Interviewer: The target is an integrase DNA-binding domain-containing protein from Enterobacterales: MALSDTAVRRAKATGKSYTLPDDTGLSLAVAPKGGKSWHFRYYWCGKQKRMSLGQYPEMTLREARQARDQASALLAQGSIRAEFPQRGLLFGAAI

The starting binder is a nanobody: QVQLVESGGGLVQAGGSLRLSCAASGFTVRFFSMHWYRQAPGKEREWVAAILGGGSRTHYADSVKGRFTISRDNAKNTVYLQMNSLKPEDTAVYYCNVGLDTDDGSSLAYWGQGTQVTVSS

Structure prediction before any mutation:
Amino acid sequence: MALSDTAVRRAKATGKSYTLPDDTGLSLAVAPKGGKSWHFRYYWCGKQKRMSLGQYPEMTLREARQARDQASALLAQGSIRAEFPQRGLLFGAAI
Amino acid sequence: QVQLVESGGGLVQAGGSLRLSCAASGFTVRFFSMHWYRQAPGKEREWVAAILGGGSRTHYADSVKGRFTISRDNAKNTVYLQMNSLKPEDTAVYYCNVGLDTDDGSSLAYWGQGTQVTVSS
């Protein structure tokens, strides 16, 4: 079921990690203390993968959907580009 | 169509400054982590700086910290690298990229063509 702006805003800390799905691989991940992050699940080379797009409220639901669509476009163009093995910072590693 | 175009490179004397630009089209730079890398002759490409998507947090390689500043102009969809106190060892081709971080620790990237920076003594 697709998210609404109200559902995103009102999602609460529960002491455990959980996710609220939107459409087309986008989801809101809610941390135990209530921090909210946007995740995009996609397929790459036959494997299911996930990336982080940003955090709510700095990235709104509408912006998260735009970012998901743009990430899909980058992946489609990047189908002729292999993963770059020499990179400086990855999500998680840079934090 | 996605495109990254670096500019602003050139020849500069040691101690000088340059500002590199990375103009993006086909995606919104604010949404993604944007990076600068460089590659000197005979060396592997090394990471220089990052500006994280969704905010203004920045990170730098130790070799450039305090001298280089990465920034973003969302209205122009452009990322900058301000390089001050340049040294001959900063000589390299500088690349902009957009990194798509994955949960297995790999990064999928789209790269620009690069811009040459040469620092003479």

Where do they meet?

Designer: Numbering each chain sequentially, the nanobody's CDR1 lies along the target helix bearing E63, Q70 and L74. CDR3 reaches from that helix to the target strand bearing K49, R50 and M51. All structures and binding effects here are computed estimates, untested by experiment.

Interviewer: Binder S106 and A109, in CDR3, rest on target E83 and F84 respectively. Would S106T+A109H loosen the grip?

Designer: No, the predicted grip stays about the same. T106 only grazes the target, H109 packs on target E83, and binder W111 leaves F84. Gains and losses may cancel.

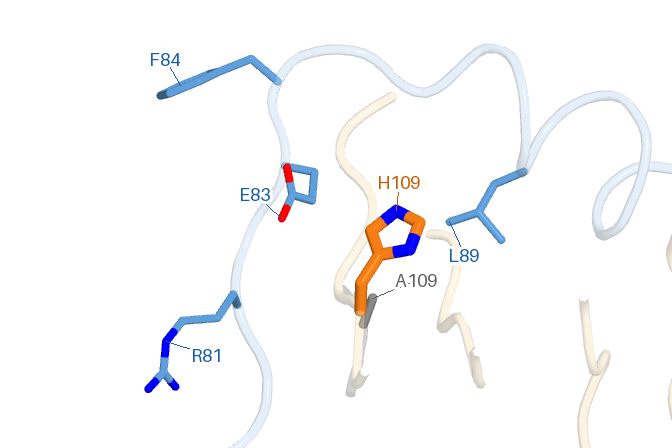
A109H is shown near target E83 and F84, with the old side chain gray, the new one orange and target residues blue. Dashes in these pictures mark polar contacts in a single prediction; the text counts only contacts that most of the models share.

Interviewer: Binder F32 covers target A67, Q70, A71 and L74, while G105 skims target R87. Is F32I+G105Q stronger, weaker or unchanged?

Designer: Weaker, by prediction. Q105 gains a backbone hydrogen bond with target F84, but I32 hardly reaches the helix and the pose shifts. Isoleucine probably cannot cover what the ring did.

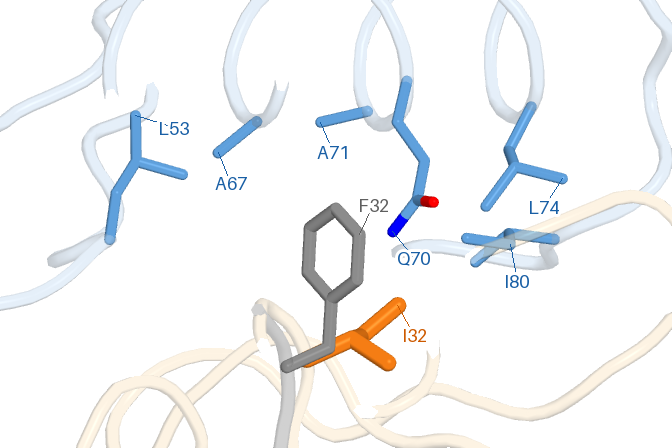
F32I is shown with target A67, Q70, A71 and L74.

Interviewer: Binder F31 packs against target M59, E63, Q66, A67 and Q70, and A109 against F84. Can I order F31M+A109P without risking binding?

Designer: No, predicted binding drops. M31 misses target M59 and Q70, P109 moves to target A82, and the pose changes. Lost helix coverage may contribute.

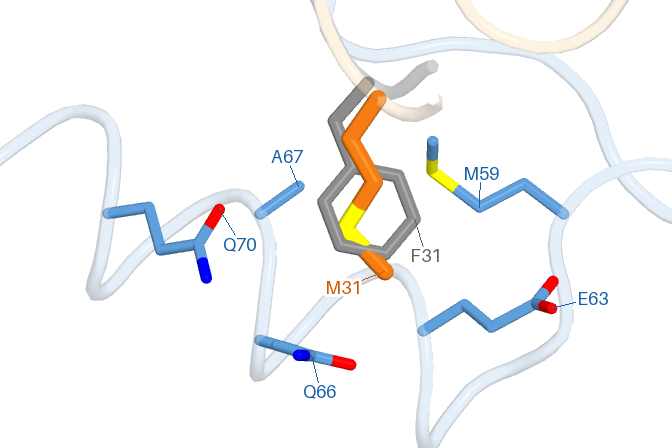
F31M is shown with target M59, E63, Q66, A67 and Q70.

Interviewer: Binder G99 has no steady contact, and A109 still touches target F84. How would G99E+A109H affect binding?

Designer: Positively, the prediction says, so this becomes the incumbent. E99 merely brushes target F91, but binder H109 and S107 form backbone hydrogen bonds with target R81 and E83. That pairing may secure CDR3. H109 brought no gain alongside S106T, so it cannot take sole credit.

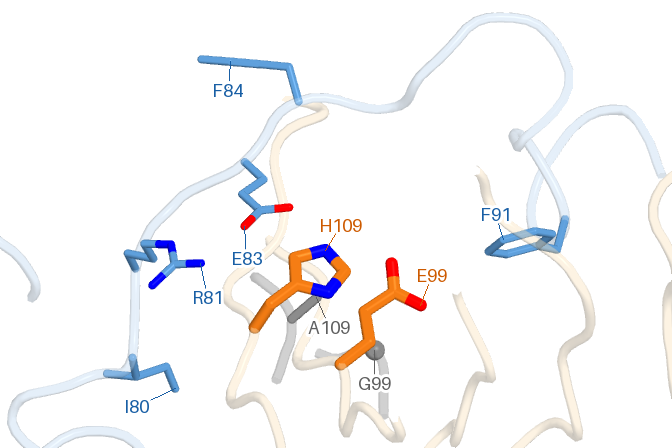
G99E+A109H is shown with target R81, E83, F84 and F91.

Interviewer: Binder G55, in CDR2, has no steady partner, and T102 grazes target Y42, K49 and R50. Would G55S+T102I lose grip?

Designer: Yes, the modeled grip loosens. S55 finds no partner and I102 packs on target W44. The pose shifts, and binder F27 and F32 lose helix contacts, which may outweigh that gain.

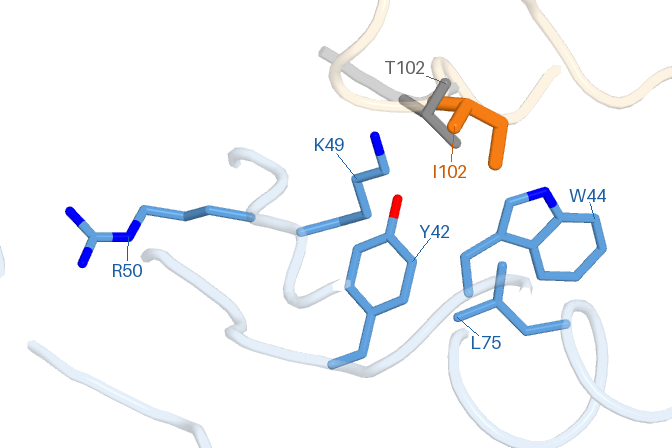
T102I is shown with target Y42, W44, K49 and R50.

Interviewer: Binder T28 hydrogen-bonds to target Q70 through both backbone and side chain, while G54 has no steady contact. Where would you sort T28W+G54D?

Designer: Among the predicted weaker binders. W28 packs on Q70 but keeps only the backbone bond, and D54 scarcely touches the target. Threonine's hydroxyl may suit that glutamine better than bulk does.

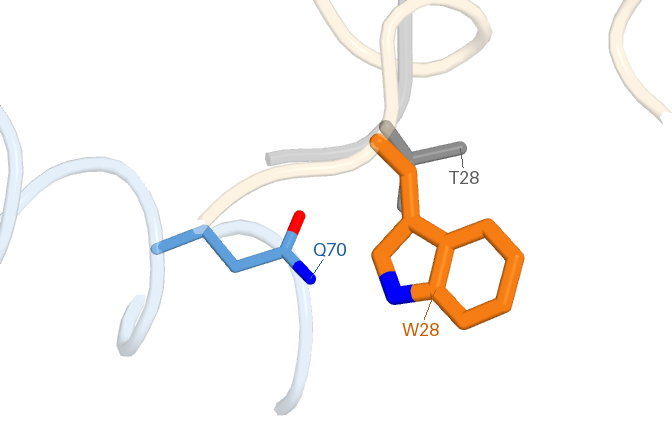
T28W is shown with target Q70.

Interviewer: Binder L100 sits against target M51, L74 and L75, and T102 has only glancing contacts. Is L100I+T102F safe to order?

Designer: No, binding is expected to fall. F102 packs on target K49, M51 and L75, but I100 loses L75 and the pose moves. Branching near the backbone may fit poorly at 100, though the mutations aren't separated.

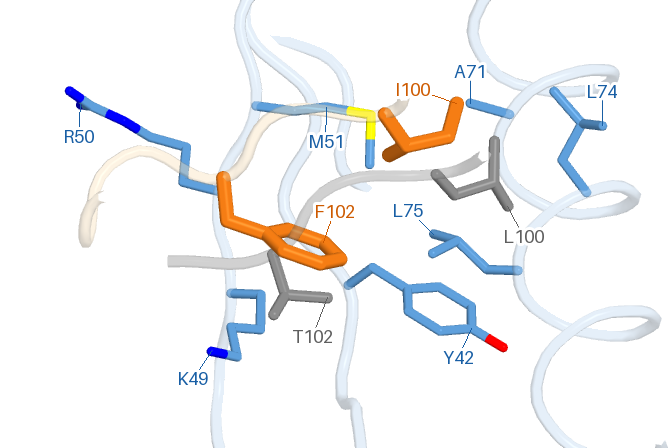
L100I+T102F is shown with target K49, M51, L74 and L75.

Interviewer: Binder G53 lacks a steady contact, while L108 lies against target Y42, W44, I80 and A82. What is the impact of G53K+L108F?

Designer: Positive in the model, making it the incumbent. K53 hydrogen-bonds to the backbone of target S52. F108 keeps leucine's partners and adds target L75, plausibly filling that hydrophobic patch better. Binder E99 and D101 also gain salt bridges to target R87, so credit is hard to assign.

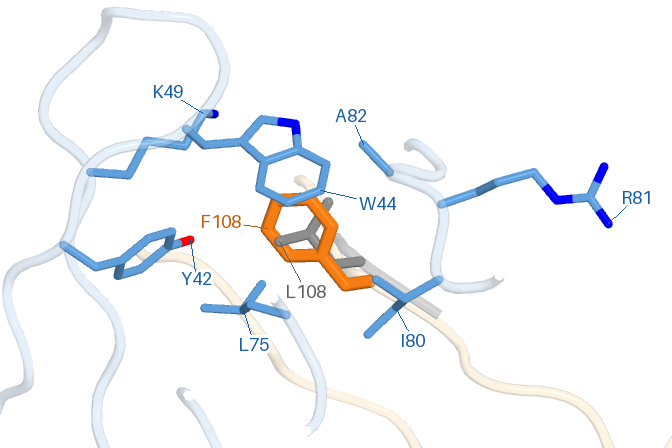
L108F is shown with target Y42, W44, L75, I80 and A82.

Interviewer: Binder L100 now contacts target M51, A71, L74 and L75. D103 holds target R50 by a salt bridge and backbone bonding. Would L100I+D103I weaken the hold?

Designer: Yes, the predicted hold is far weaker. I100 loses A71 and L75. I103 keeps the backbone bond and packs nearby, but cannot pair with arginine's charge. Both losses probably matter.

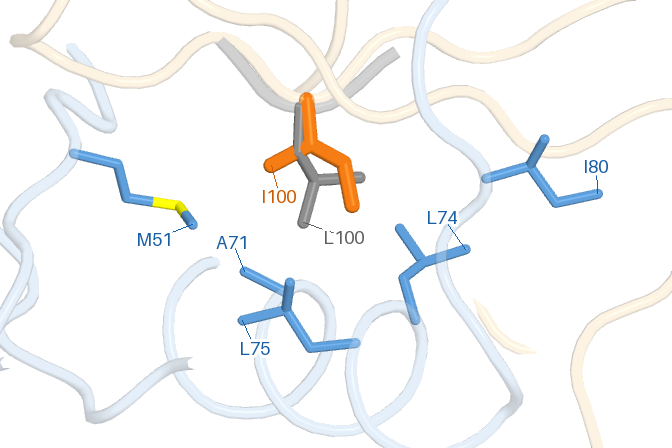
L100I is shown with target M51, A71, L74 and L75.

Interviewer: Binder F27 packs on target Q70 and L74, and V98 just reaches L74. Stronger, weaker or no change for F27I+V98I?

Designer: Essentially no predicted change. I27 keeps both partners, and I98 packs on L74. The salt bridges to target R87 disappear, suggesting they are dispensable.

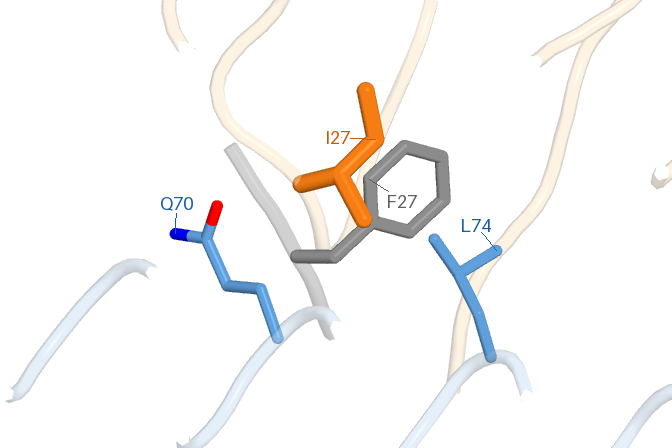
F27I is shown with target Q70 and L74.

Interviewer: Binder F32 rests on target Q70, A71 and L74, and D101 pairs with target R87. Can I order F32G+D101E without worry?

Designer: No, modeled binding declines. E101 preserves the salt bridge, but G32 has no steady contact. The missing ring is the likelier cause, consistent with the F32I variant.

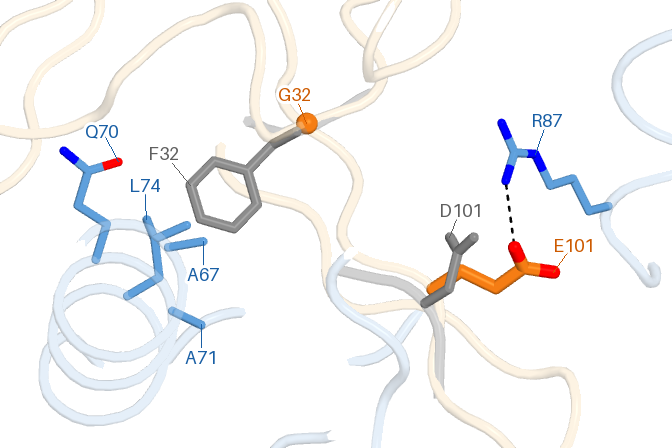
F32G+D101E is shown with target Q70, A71, L74 and R87.

Interviewer: Binder L100 has its four hydrophobic partners, and S107 pairs backbones with target E83. How would you describe L100H+S107E?

Designer: Strongly negative, by prediction. H100 retains only target M51, while E107 switches to target R81, which binder H109 releases. A polar ring probably suits the greasy patch poorly, and the altered pairing may add to the cost.

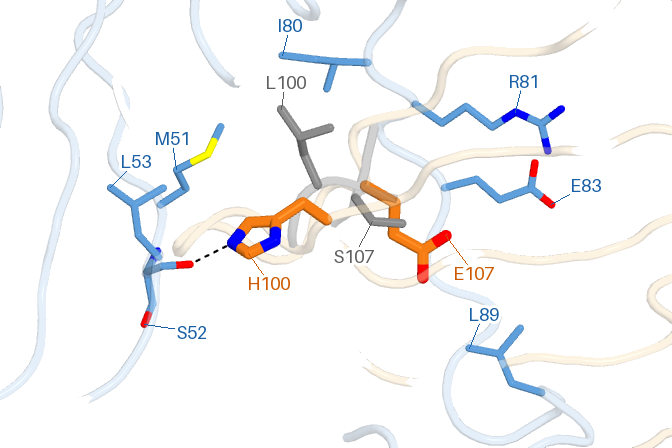
L100H+S107E is shown with target M51, R81 and E83.

Interviewer: Binder D103 holds target R50, and F108 contacts target Y42, W44, L75, I80 and A82. Would D103A+F108I lose grip?

Designer: Yes, the computed grip slackens. A103 keeps just the backbone bond, and I108 just L75. Losing either the charge pair or the broad packing could explain it.

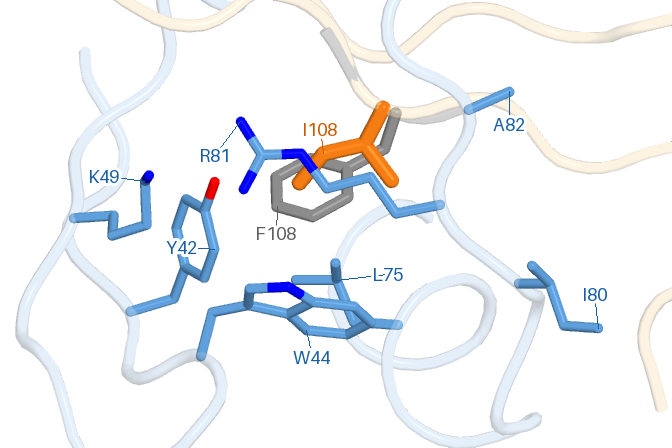
F108I is shown with target Y42, W44, L75, I80 and A82.

Interviewer: Binder R30 forms a salt bridge with target E63, and F31 spans target M59 to Q70. Which bin takes R30I+F31V?

Designer: Much weaker, as modeled. I30 has no steady partner and V31 reaches only target A67. Together they seem to release this end of the helix.

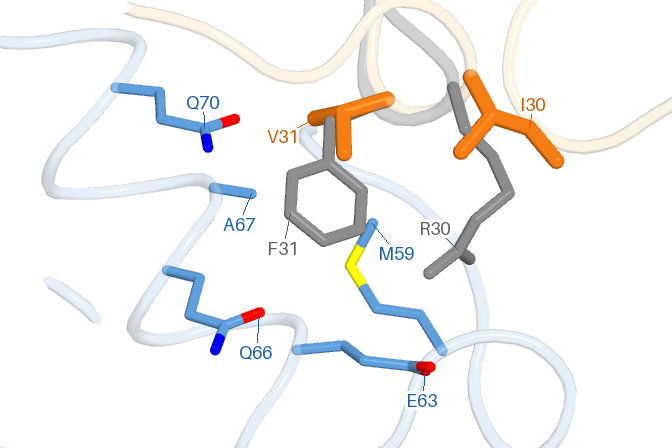
R30I+F31V is shown with target M59, E63, Q66, A67 and Q70.

Interviewer: Binder F31 lies along that helix, and L100 between it and target M51. Could I safely order F31L+L100I?

Designer: No, predicted binding falls steeply. L31 loses target M59 and Q70, I100 again loses A71 and L75, and the pose shifts. Similar hydrophobicity apparently cannot replace shape.

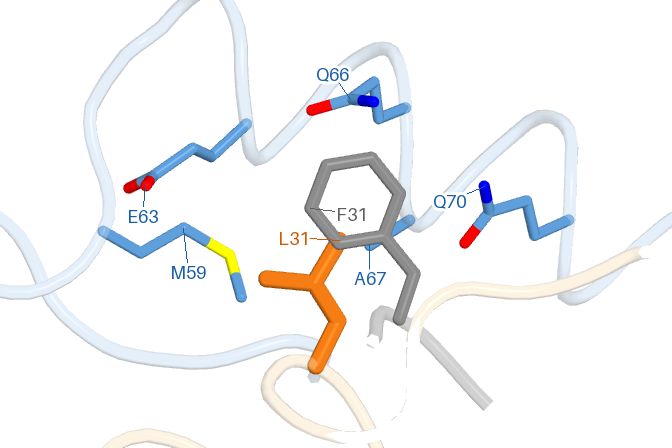
F31L is shown with target M59, E63, Q66, A67 and Q70.

Interviewer: Binder L100 fills that same patch, while T102 skims target Y42, R50 and M51. What does L100K+T102V do?

Designer: Its predicted effect is strongly negative. K100 keeps M51 and bonds to the backbone of target S52, but abandons the helix. V102 makes little contact, and the pose changes. A charge probably fits badly where leucine sat.

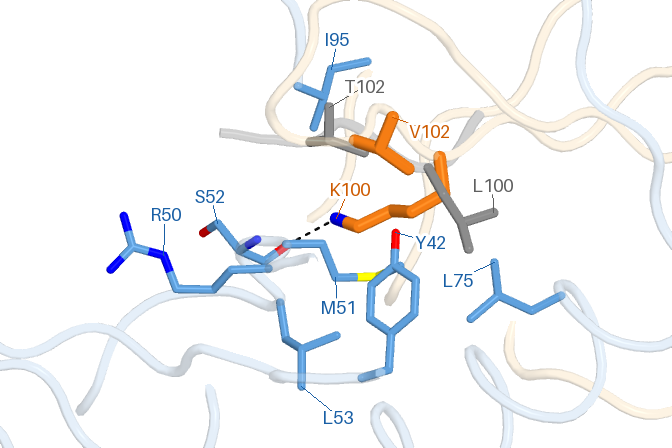
L100K+T102V is shown with target Y42, R50, M51, S52 and L75.

Interviewer: Binder L52 has no steady contact, and T102 still only skims the target. Would L52I+T102F loosen the grip?

Designer: No, the predicted grip tightens, giving a new incumbent. I52 has no steady contact either, but F102 packs on target K49, R50, M51 and L75. The pose shifts, taking binder F108 from target Y42, W44 and I80 toward L74 and G78. The added ring plausibly helps when L100 is retained, though L52I may contribute.

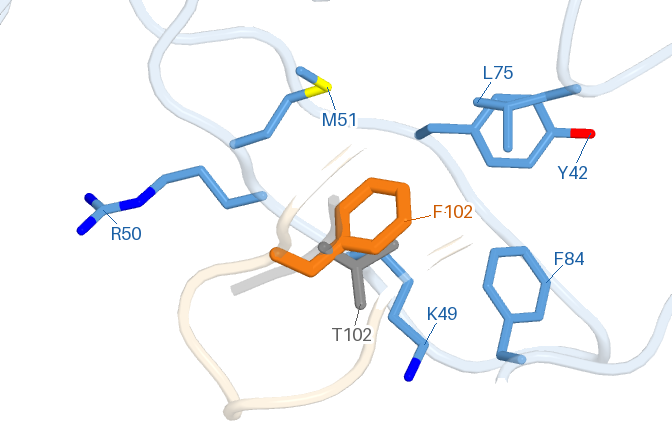
T102F is shown with target K49, R50, M51 and L75.

Interviewer: Which design is best overall?

Designer: That one, carrying L52I+G53K+G99E+T102F+L108F+A109H. It is predicted to bind far better than the start, with a confidently modeled interface: QVQLVESGGGLVQAGGSLRLSCAASGFTVRFFSMHWYRQAPGKEREWVAAIIKGGSRTHYADSVKGRFTISRDNAKNTVYLQMNSLKPEDTAVYYCNVELDFDDGSSFHYWGQGTQVTVSS

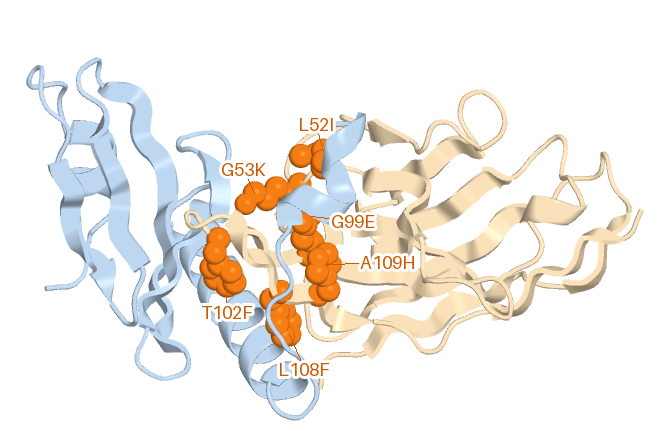
The final complex shows the target in pale blue, the binder in pale orange and the changed side chains as orange spheres.

Interviewer: What does this target want from a binder?

Designer: The predictions favor phenylalanines at binder 31 and 32 along the target helix, leucine at 100 against target M51, A71, L74 and L75, and phenylalanines at 102 and 108 sharing L75. Around that core, they favor binder R30 opposite target E63, T28 hydrogen-bonding to target Q70, and D103 opposite target R50. Binder 27 and 98 appear to tolerate isoleucine.

They argue against smaller side chains at 31, 32 or 108, against isoleucine, histidine or lysine at 100, and against removing the charge at 30 or 103. Every variant pairs two mutations, so each preference remains an inference.